# Reviewing a minibinder against an Acetobacteraceae DUF1971 protein

The starting design is a helical minibinder of 73 residues that rests its second and third helices against a DUF1971 domain-containing protein from Acetobacteraceae. All structures and outcomes here are computed predictions, untested by experiment.

Target sequence: MKPYRITSEFNEITLPAGLRQRHATKAGVWAVIRILEGTATLVYVDTGEVRHLTPCEPGLIKPEQTHYLKLSGLVRLKLEFYDSDPVHSL

Starting design: GLNFPMSPELRRKVEEIVREALREIRRNRGDRAARQKILDEAFHDLYELSAEGLGTQVVDAVYALLKAEVAAQ

A model of the two together, with the target as the first chain:
Amino acid sequence: MKPYRITSEFNEITLPAGLRQRHATKAGVWAVIRILEGTATLVYVDTGEVRHLTPCEPGLIKPEQTHYLKLSGLVRLKLEFYDSDPVHSL
Amino acid sequence: GLNFPMSPELRRKVEEIVREALREIRRNRGDRAARQKILDEAFHDLYELSAEGLGTQVVDAVYALLKAEVAAQ
């Protein structure tokens, strides 16, 4: 499975503000947050689960899953979008 | 308004996202869940366009405009 879209790289300054606010992915869309450098914290609002993302530990977001990112320092990241479940391709 | 440089094609895409979102927000007055879903979808469409060169300043400004429209309802 390949992503249908990959964003430009974002850093702690250029990350769209909405990604630091509670929001949900579209119906039928999975997102994968890939850390290229540094770390980020992914919070899933529905479960309260917190994931610490690193270059070796990407973040998976399911369709309509409410979440947000927390940043504490320098980071480079990008997002990949899929129209089917990418878990078998990670 | 917001006067950011972008290609005519990218501008058309952003304008269509905004036009459709505003139409749907207005159709769904009184339905908070539906309007939140419209906002989420519009935000997603906007930041996906970063792959086509849409800058973060534009994404943030346009999304703030849509949130303000929902708040005015």

Helix 2 supplies most of the interface. Binder F43 lies against target P16, G18, L19 and H23, and binder Y47 against target T7, L19, L79 and F81. Nearby, binder H44 and E48 hydrogen-bond to target Y4, while acidic side chains pair with target R5 and K26. Helix 3 runs alongside target T14, P16, A17 and Q21.

Each round makes substitutions in the template, meaning the best binder so far.

## Round 1: K37->L

Binder K37, on helix 2, only grazes target E64. The complex with the binder bearing K37->L is likely looser than with the template. The leucine finds no lasting contact, and removing a positive charge near E64 may cost some attraction. The template keeps its lysine.

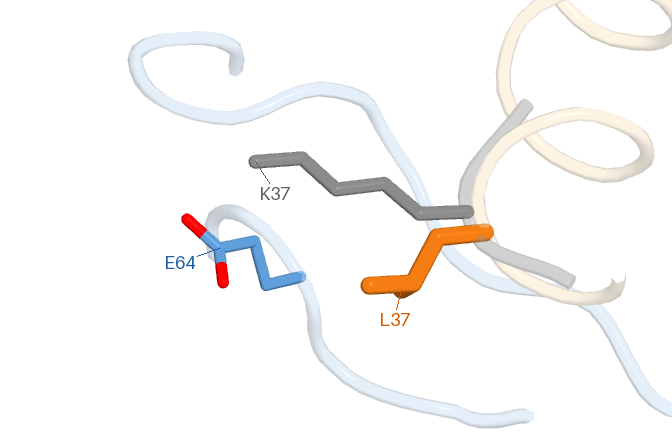
K37->L is shown beside target E64, with the old side chain in gray, the new one in orange and the target residue in blue. These views use one predicted model apiece and draw its polar contacts as dashes; the discussion ignores those that don't recur across predictions.

## Round 2: D45->K/Y47->W

Binder D45 forms a salt bridge with target K26, and binder Y47 sits against target T7, L19, L79 and F81. Adding D45->K/Y47->W should make binding much weaker. The variant has no reliable placement and is dropped. Lysine may repel K26 and tryptophan may crowd the tyrosine's site, but their effects cannot be separated.

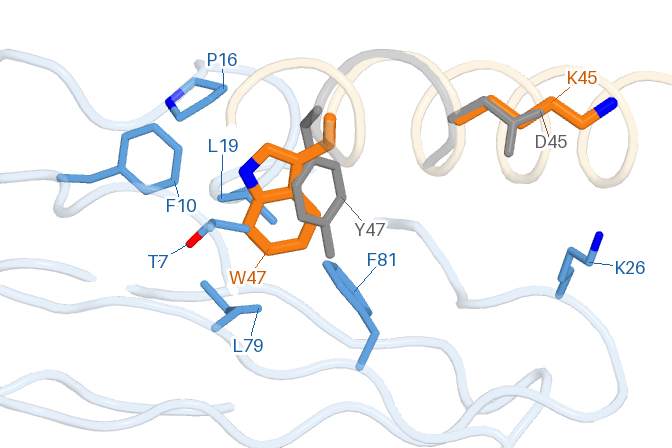
D45->K/Y47->W is shown with target T7, F10, P16, L19, K26, L79 and F81.

## Round 3: V59->I

Binder V59, on helix 3, just reaches target P16. According to the prediction, V59->I makes the binder better at holding the target. Isoleucine rests against the proline, its extra carbon probably filling a small gap. Elsewhere, binder S50 gains hydrogen bonds to the backbone and side chain of target S8, and binder Y63 bonds to target Q21. This variant becomes the template.

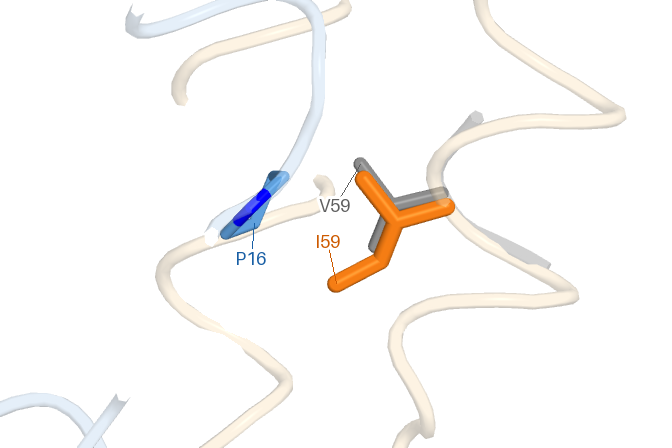
V59->I is shown beside target P16.

## Round 4: K37->Y/F43->W

In the new template, binder K37 forms a salt bridge with target E64, while binder F43 lies against target P16, G18, L19 and H23. The complex with K37->Y/F43->W is likely far looser. No dependable binding mode emerges, and the template stays. The lost charge, an indole too bulky for the phenylalanine's site, or both could be responsible.

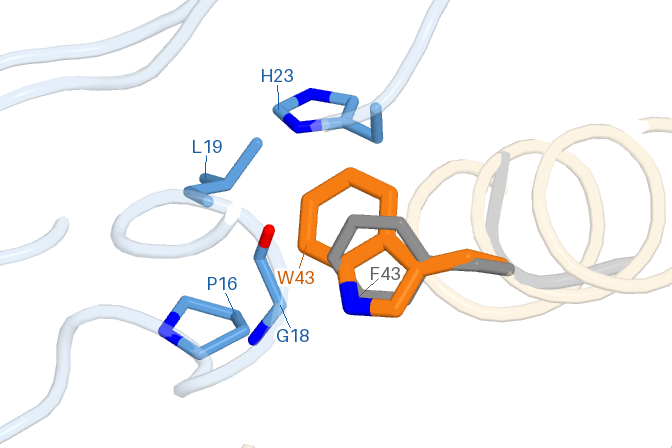
F43->W is laid onto the earlier design's pose, with target P16, G18, L19 and H23.

## Round 5: I38->V

Binder I38, on helix 2, has no persistent contact with the target. Adding I38->V should leave binding about the same. Valine makes no lasting contact either, which probably explains why trimming a carbon matters so little. The template retains I38.

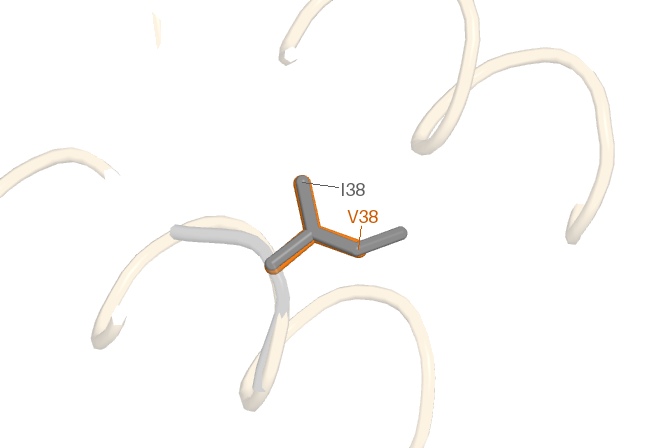
I38->V is shown with no target residue close enough to be drawn.

## Round 6: D45->E/E48->D

Binder D45 pairs with target K26. Binder E48 lies against target Y4, R5 and F81, hydrogen-bonding to Y4 and, through its own backbone, to R5. The prediction is that D45->E/E48->D makes the binder far worse at holding the target.

E45 has no stable partner, and D48 forms a salt bridge with R5 but leaves Y4 and F81. Binder H44 also loses target Y4 and K26, and binder K37 loses its bridge to target E64. Both substitutions preserve charge, so side-chain reach seems to matter at one or both positions. Neither is kept.

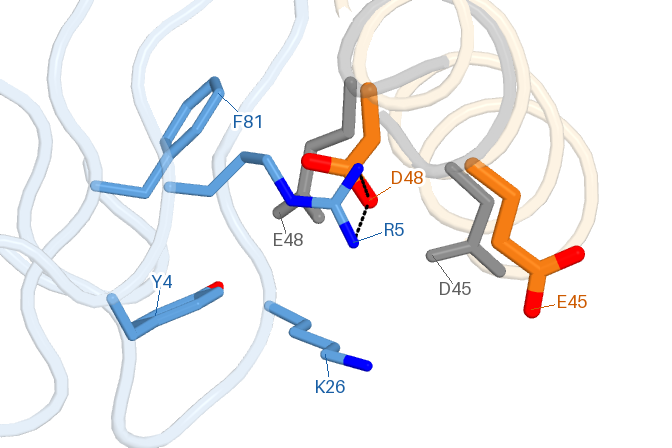
D45->E/E48->D is shown with target Y4, R5, K26 and F81.

## Round 7: A51->G

Binder A51, late in helix 2, skims target R5, I6, T7 and S8. The complex with A51->G is likely about as tight as with the template. Glycine still brushes I6, T7 and S8, although binder S50 loses its bond to the S8 side chain. The alanine methyl appears to contribute little, and the template is unchanged.

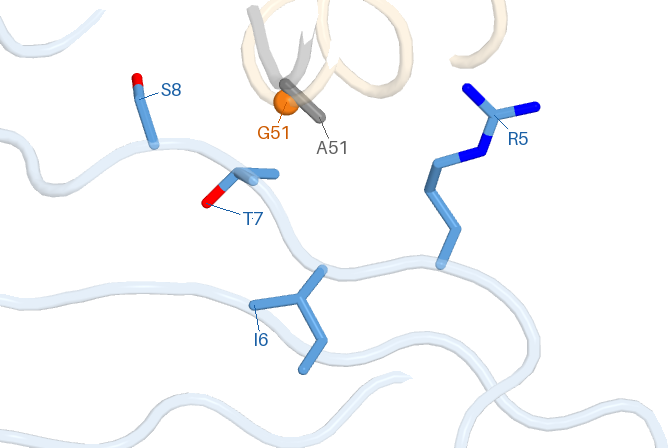
A51->G is shown with target R5, I6, T7 and S8.

## Round 8: S50->M

Binder S50 hydrogen-bonds to the backbone and side chain of target S8 and sits against target F10. Adding S50->M should weaken binding greatly. The variant cannot be placed with confidence and is set aside. Methionine lacks the hydroxyl and is probably too long for this close approach.

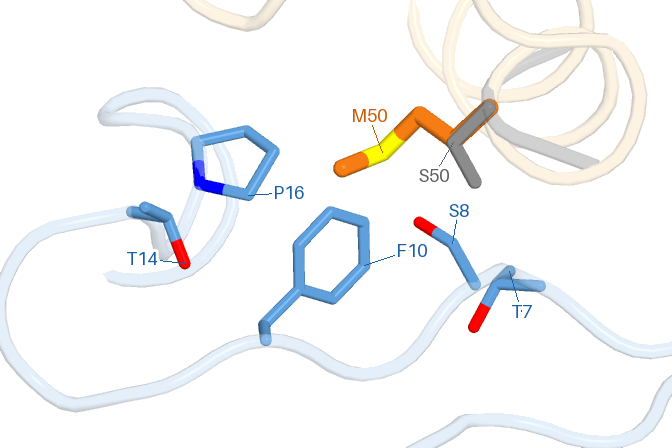
S50->M is laid onto the earlier design's pose, with target T7, S8, F10, T14 and P16.

## Round 9: H44->L

Binder H44 hydrogen-bonds to target Y4 and leans on target K26 and F81. According to the prediction, H44->L leaves the binder much worse at holding the target. Its placement becomes uncertain, and H44 stays. Leucine's side chain cannot hydrogen-bond, which suggests that this site needs a polar group as well as packing.

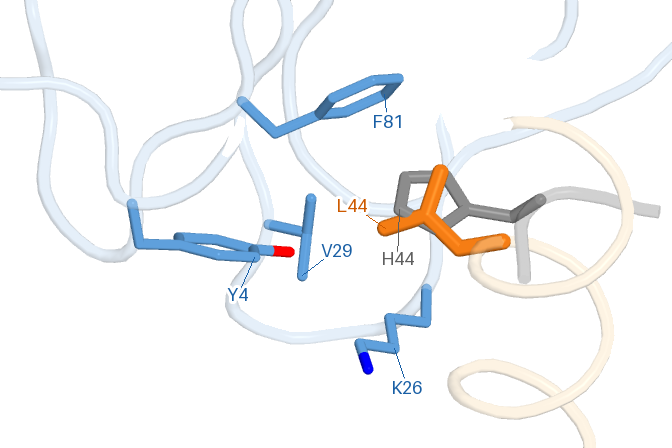
H44->L is shown with target Y4, K26, V29 and F81.

## Round 10: L49->V/S50->N

Binder L49 grazes target R5, while binder S50 engages target S8 and F10. The complex with L49->V/S50->N is likely far looser than with the template. No trustworthy arrangement appears, and the pair is dropped. Asparagine is polar but may not fit where serine does, and valine suits a helix less well than leucine. Either could contribute.

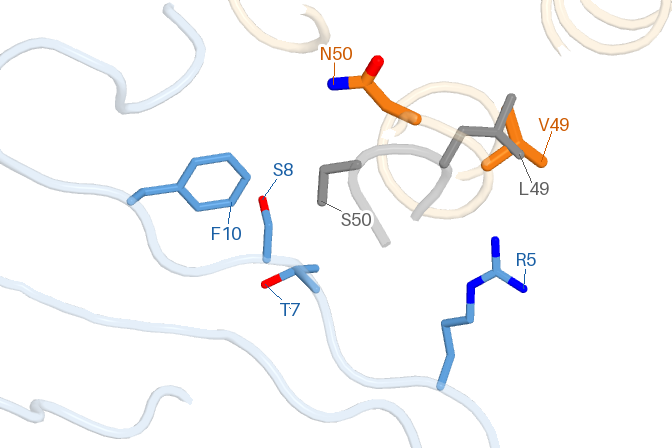
L49->V/S50->N is laid onto the earlier design's pose, with target R5, T7, S8 and F10.

## Round 11: K37->R/S50->L

Binder K37 pairs with target E64, and binder S50 bonds to target S8 beside F10. Adding K37->R/S50->L should make binding much weaker. The variant has no convincing pose and is not kept. Arginine preserves the charge, whereas leucine replaces a hydroxyl with bulk. Round 8 makes position 50 the likelier cause, though this pair does not isolate it.

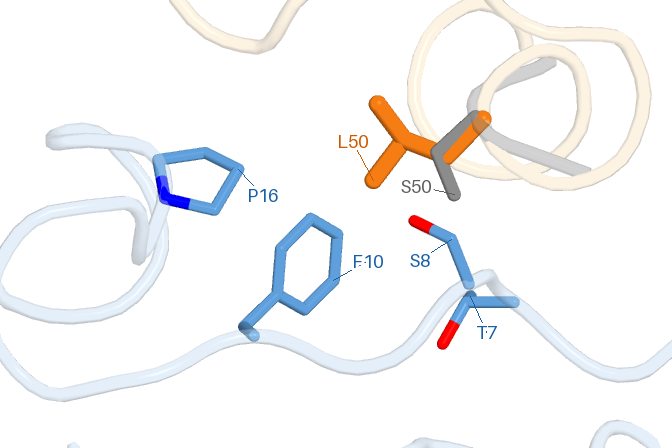
S50->L is laid onto the earlier design's pose, with target T7, S8, F10 and P16.

## Round 12: L49->W

Binder L49 makes only glancing contact with target R5. The prediction has L49->W making the binder worse at holding the target. Tryptophan engages R5 no more closely. Meanwhile, binder D40 and H44 lose their hydrogen bonds to target A24 and Y4 respectively, and binder Y47 comes away from target T7. The large ring may shift how helix 2 sits. L49 stays.

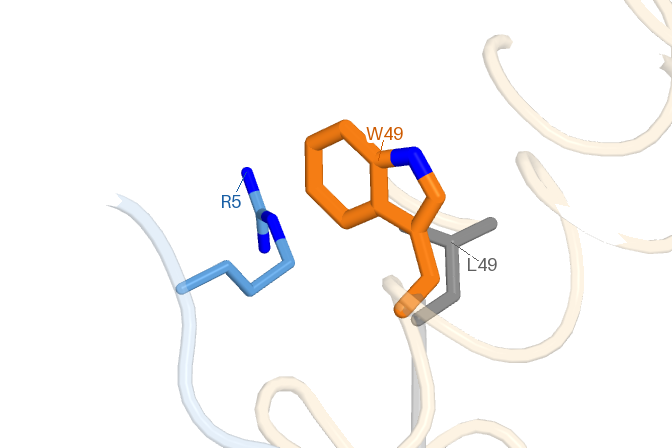
L49->W is shown beside target R5.

## Round 13: Q36->R/E41->D

On helix 2, binder Q36 brushes target R22, and binder E41 rests against target K26. The complex with Q36->R/E41->D is likely tighter than with the template.

R36 still only brushes R22, and D41 still rests on K26. Binder A51 settles against target R5, binder S50 trades its bond to the target S8 side chain for one made through its own backbone, and binder K37 loses its bridge to target E64. These contacts do not clearly explain the gain, and neither substitution can be credited alone. Both enter the template.

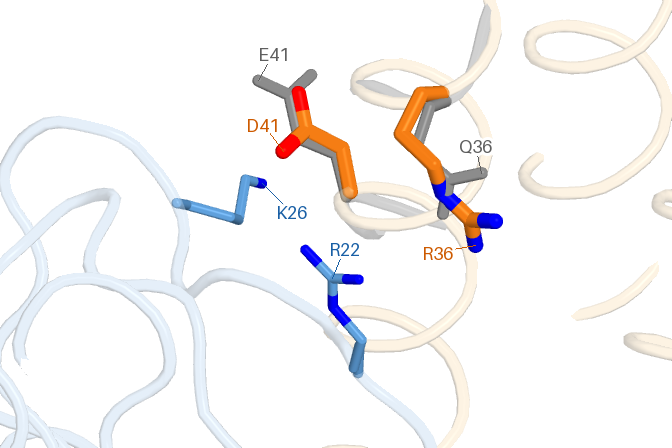
Q36->R/E41->D is shown with target R22 and K26.

## Round 14: H44->Q

In this template, binder H44 touches target K26 and F81 but lacks its earlier bond to target Y4. Adding H44->Q should make binding tighter. Glutamine keeps that packing and hydrogen-bonds to Y4 and the K26 backbone. Binder S50 returns to its previous bonding with target S8, and binder A51 eases off target R5. A flexible amide probably reaches polar partners that histidine meets less well and leucine cannot satisfy. Q44 joins the template.

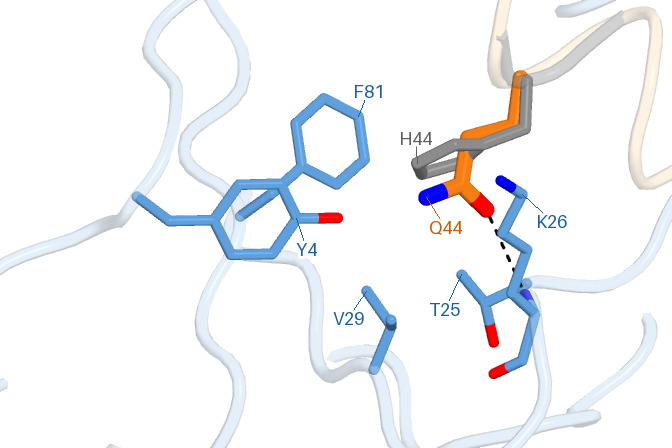
H44->Q is shown with target Y4, T25, K26, V29 and F81.

## Round 15: E48->R

Binder E48 lies against target Y4, R5 and F81, with hydrogen bonds to Y4 and R5. According to the prediction, E48->R makes the binder far worse at holding the target. No reliable pose remains, plausibly because a longer, positive side chain is repelled by R5 and fits poorly beside Y4. The template keeps E48.

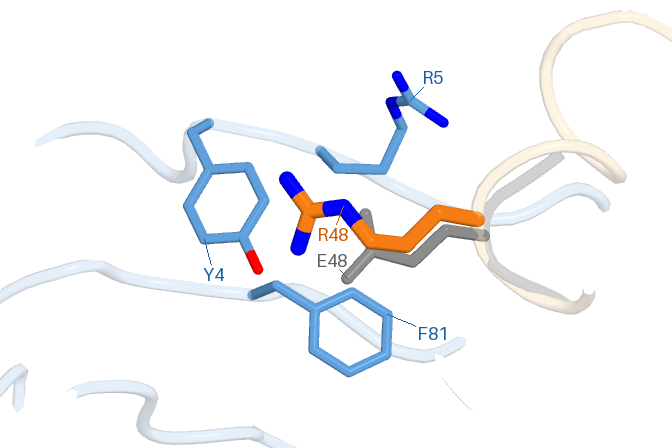
E48->R is laid onto the earlier design's pose, with target Y4, R5 and F81.

## Round 16: D41->Q/F43->L

Binder D41 touches target K26, and binder F43 covers target P16, G18, L19 and H23. The complex with D41->Q/F43->L is likely far looser than with the template. Its geometry is uncertain, and the pair is dropped. Losing the charge near K26, the flat aromatic ring, or both may account for this.

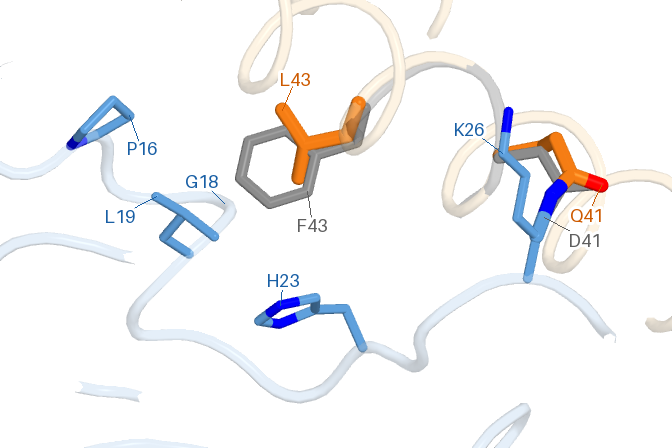
D41->Q/F43->L is shown with target P16, G18, L19, H23 and K26.

## The resulting design

The best design carries Q36->R/E41->D/H44->Q/V59->I. It is predicted to bind far better than the starting design, with a confidently modelled interface in which binder R36 also hydrogen-bonds to the backbone of target R22.

Final sequence: GLNFPMSPELRRKVEEIVREALREIRRNRGDRAARRKILDDAFQDLYELSAEGLGTQVIDAVYALLKAEVAAQ

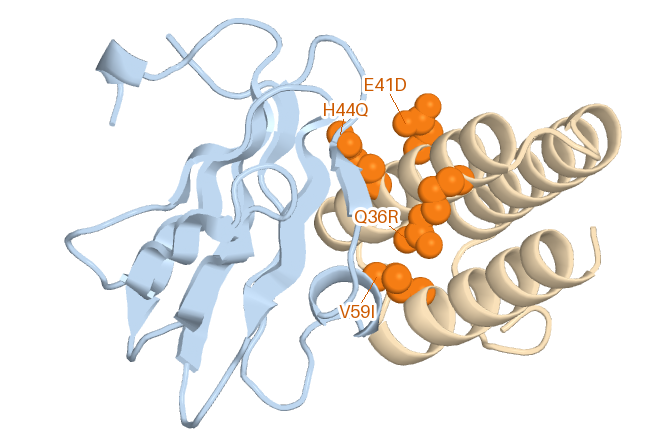
The whole final complex is shown with the target in pale blue, the binder in pale orange and the side chains that differ from the start as orange spheres.

## What this target wants from a binder

The predictions favor a helix 2 that presents aromatic F43 and Y47 to the surface around target P16, L19, L79 and F81. Replacements at these positions fare badly, although each is tested only alongside another substitution. On helix 3, isoleucine is preferred to valine at binder position 59, against target P16, with binder T56, D60, Y63 and K67 supplying hydrogen bonds nearby.

Around that core, the predictions favor polar side chains of the appropriate length: glutamine at binder position 44 for target Y4 and the K26 backbone, glutamate at 48 for target Y4 and R5, and a small serine at 50 for target S8. Binder D40 bonds to the target A24 backbone, while binder D45 and E52 complement target K26 and R5. Binder R36 and D41 are supported only as a pair.

The predictions argue against leucine at binder positions 37 or 44, larger residues at 50, tryptophan at 49, and positive charge at 48 and possibly 45. Even exchanging the acids at 45 and 48 together is expected to weaken binding greatly. Trimming I38 to valine or A51 to glycine appears tolerated but brings no predicted gain.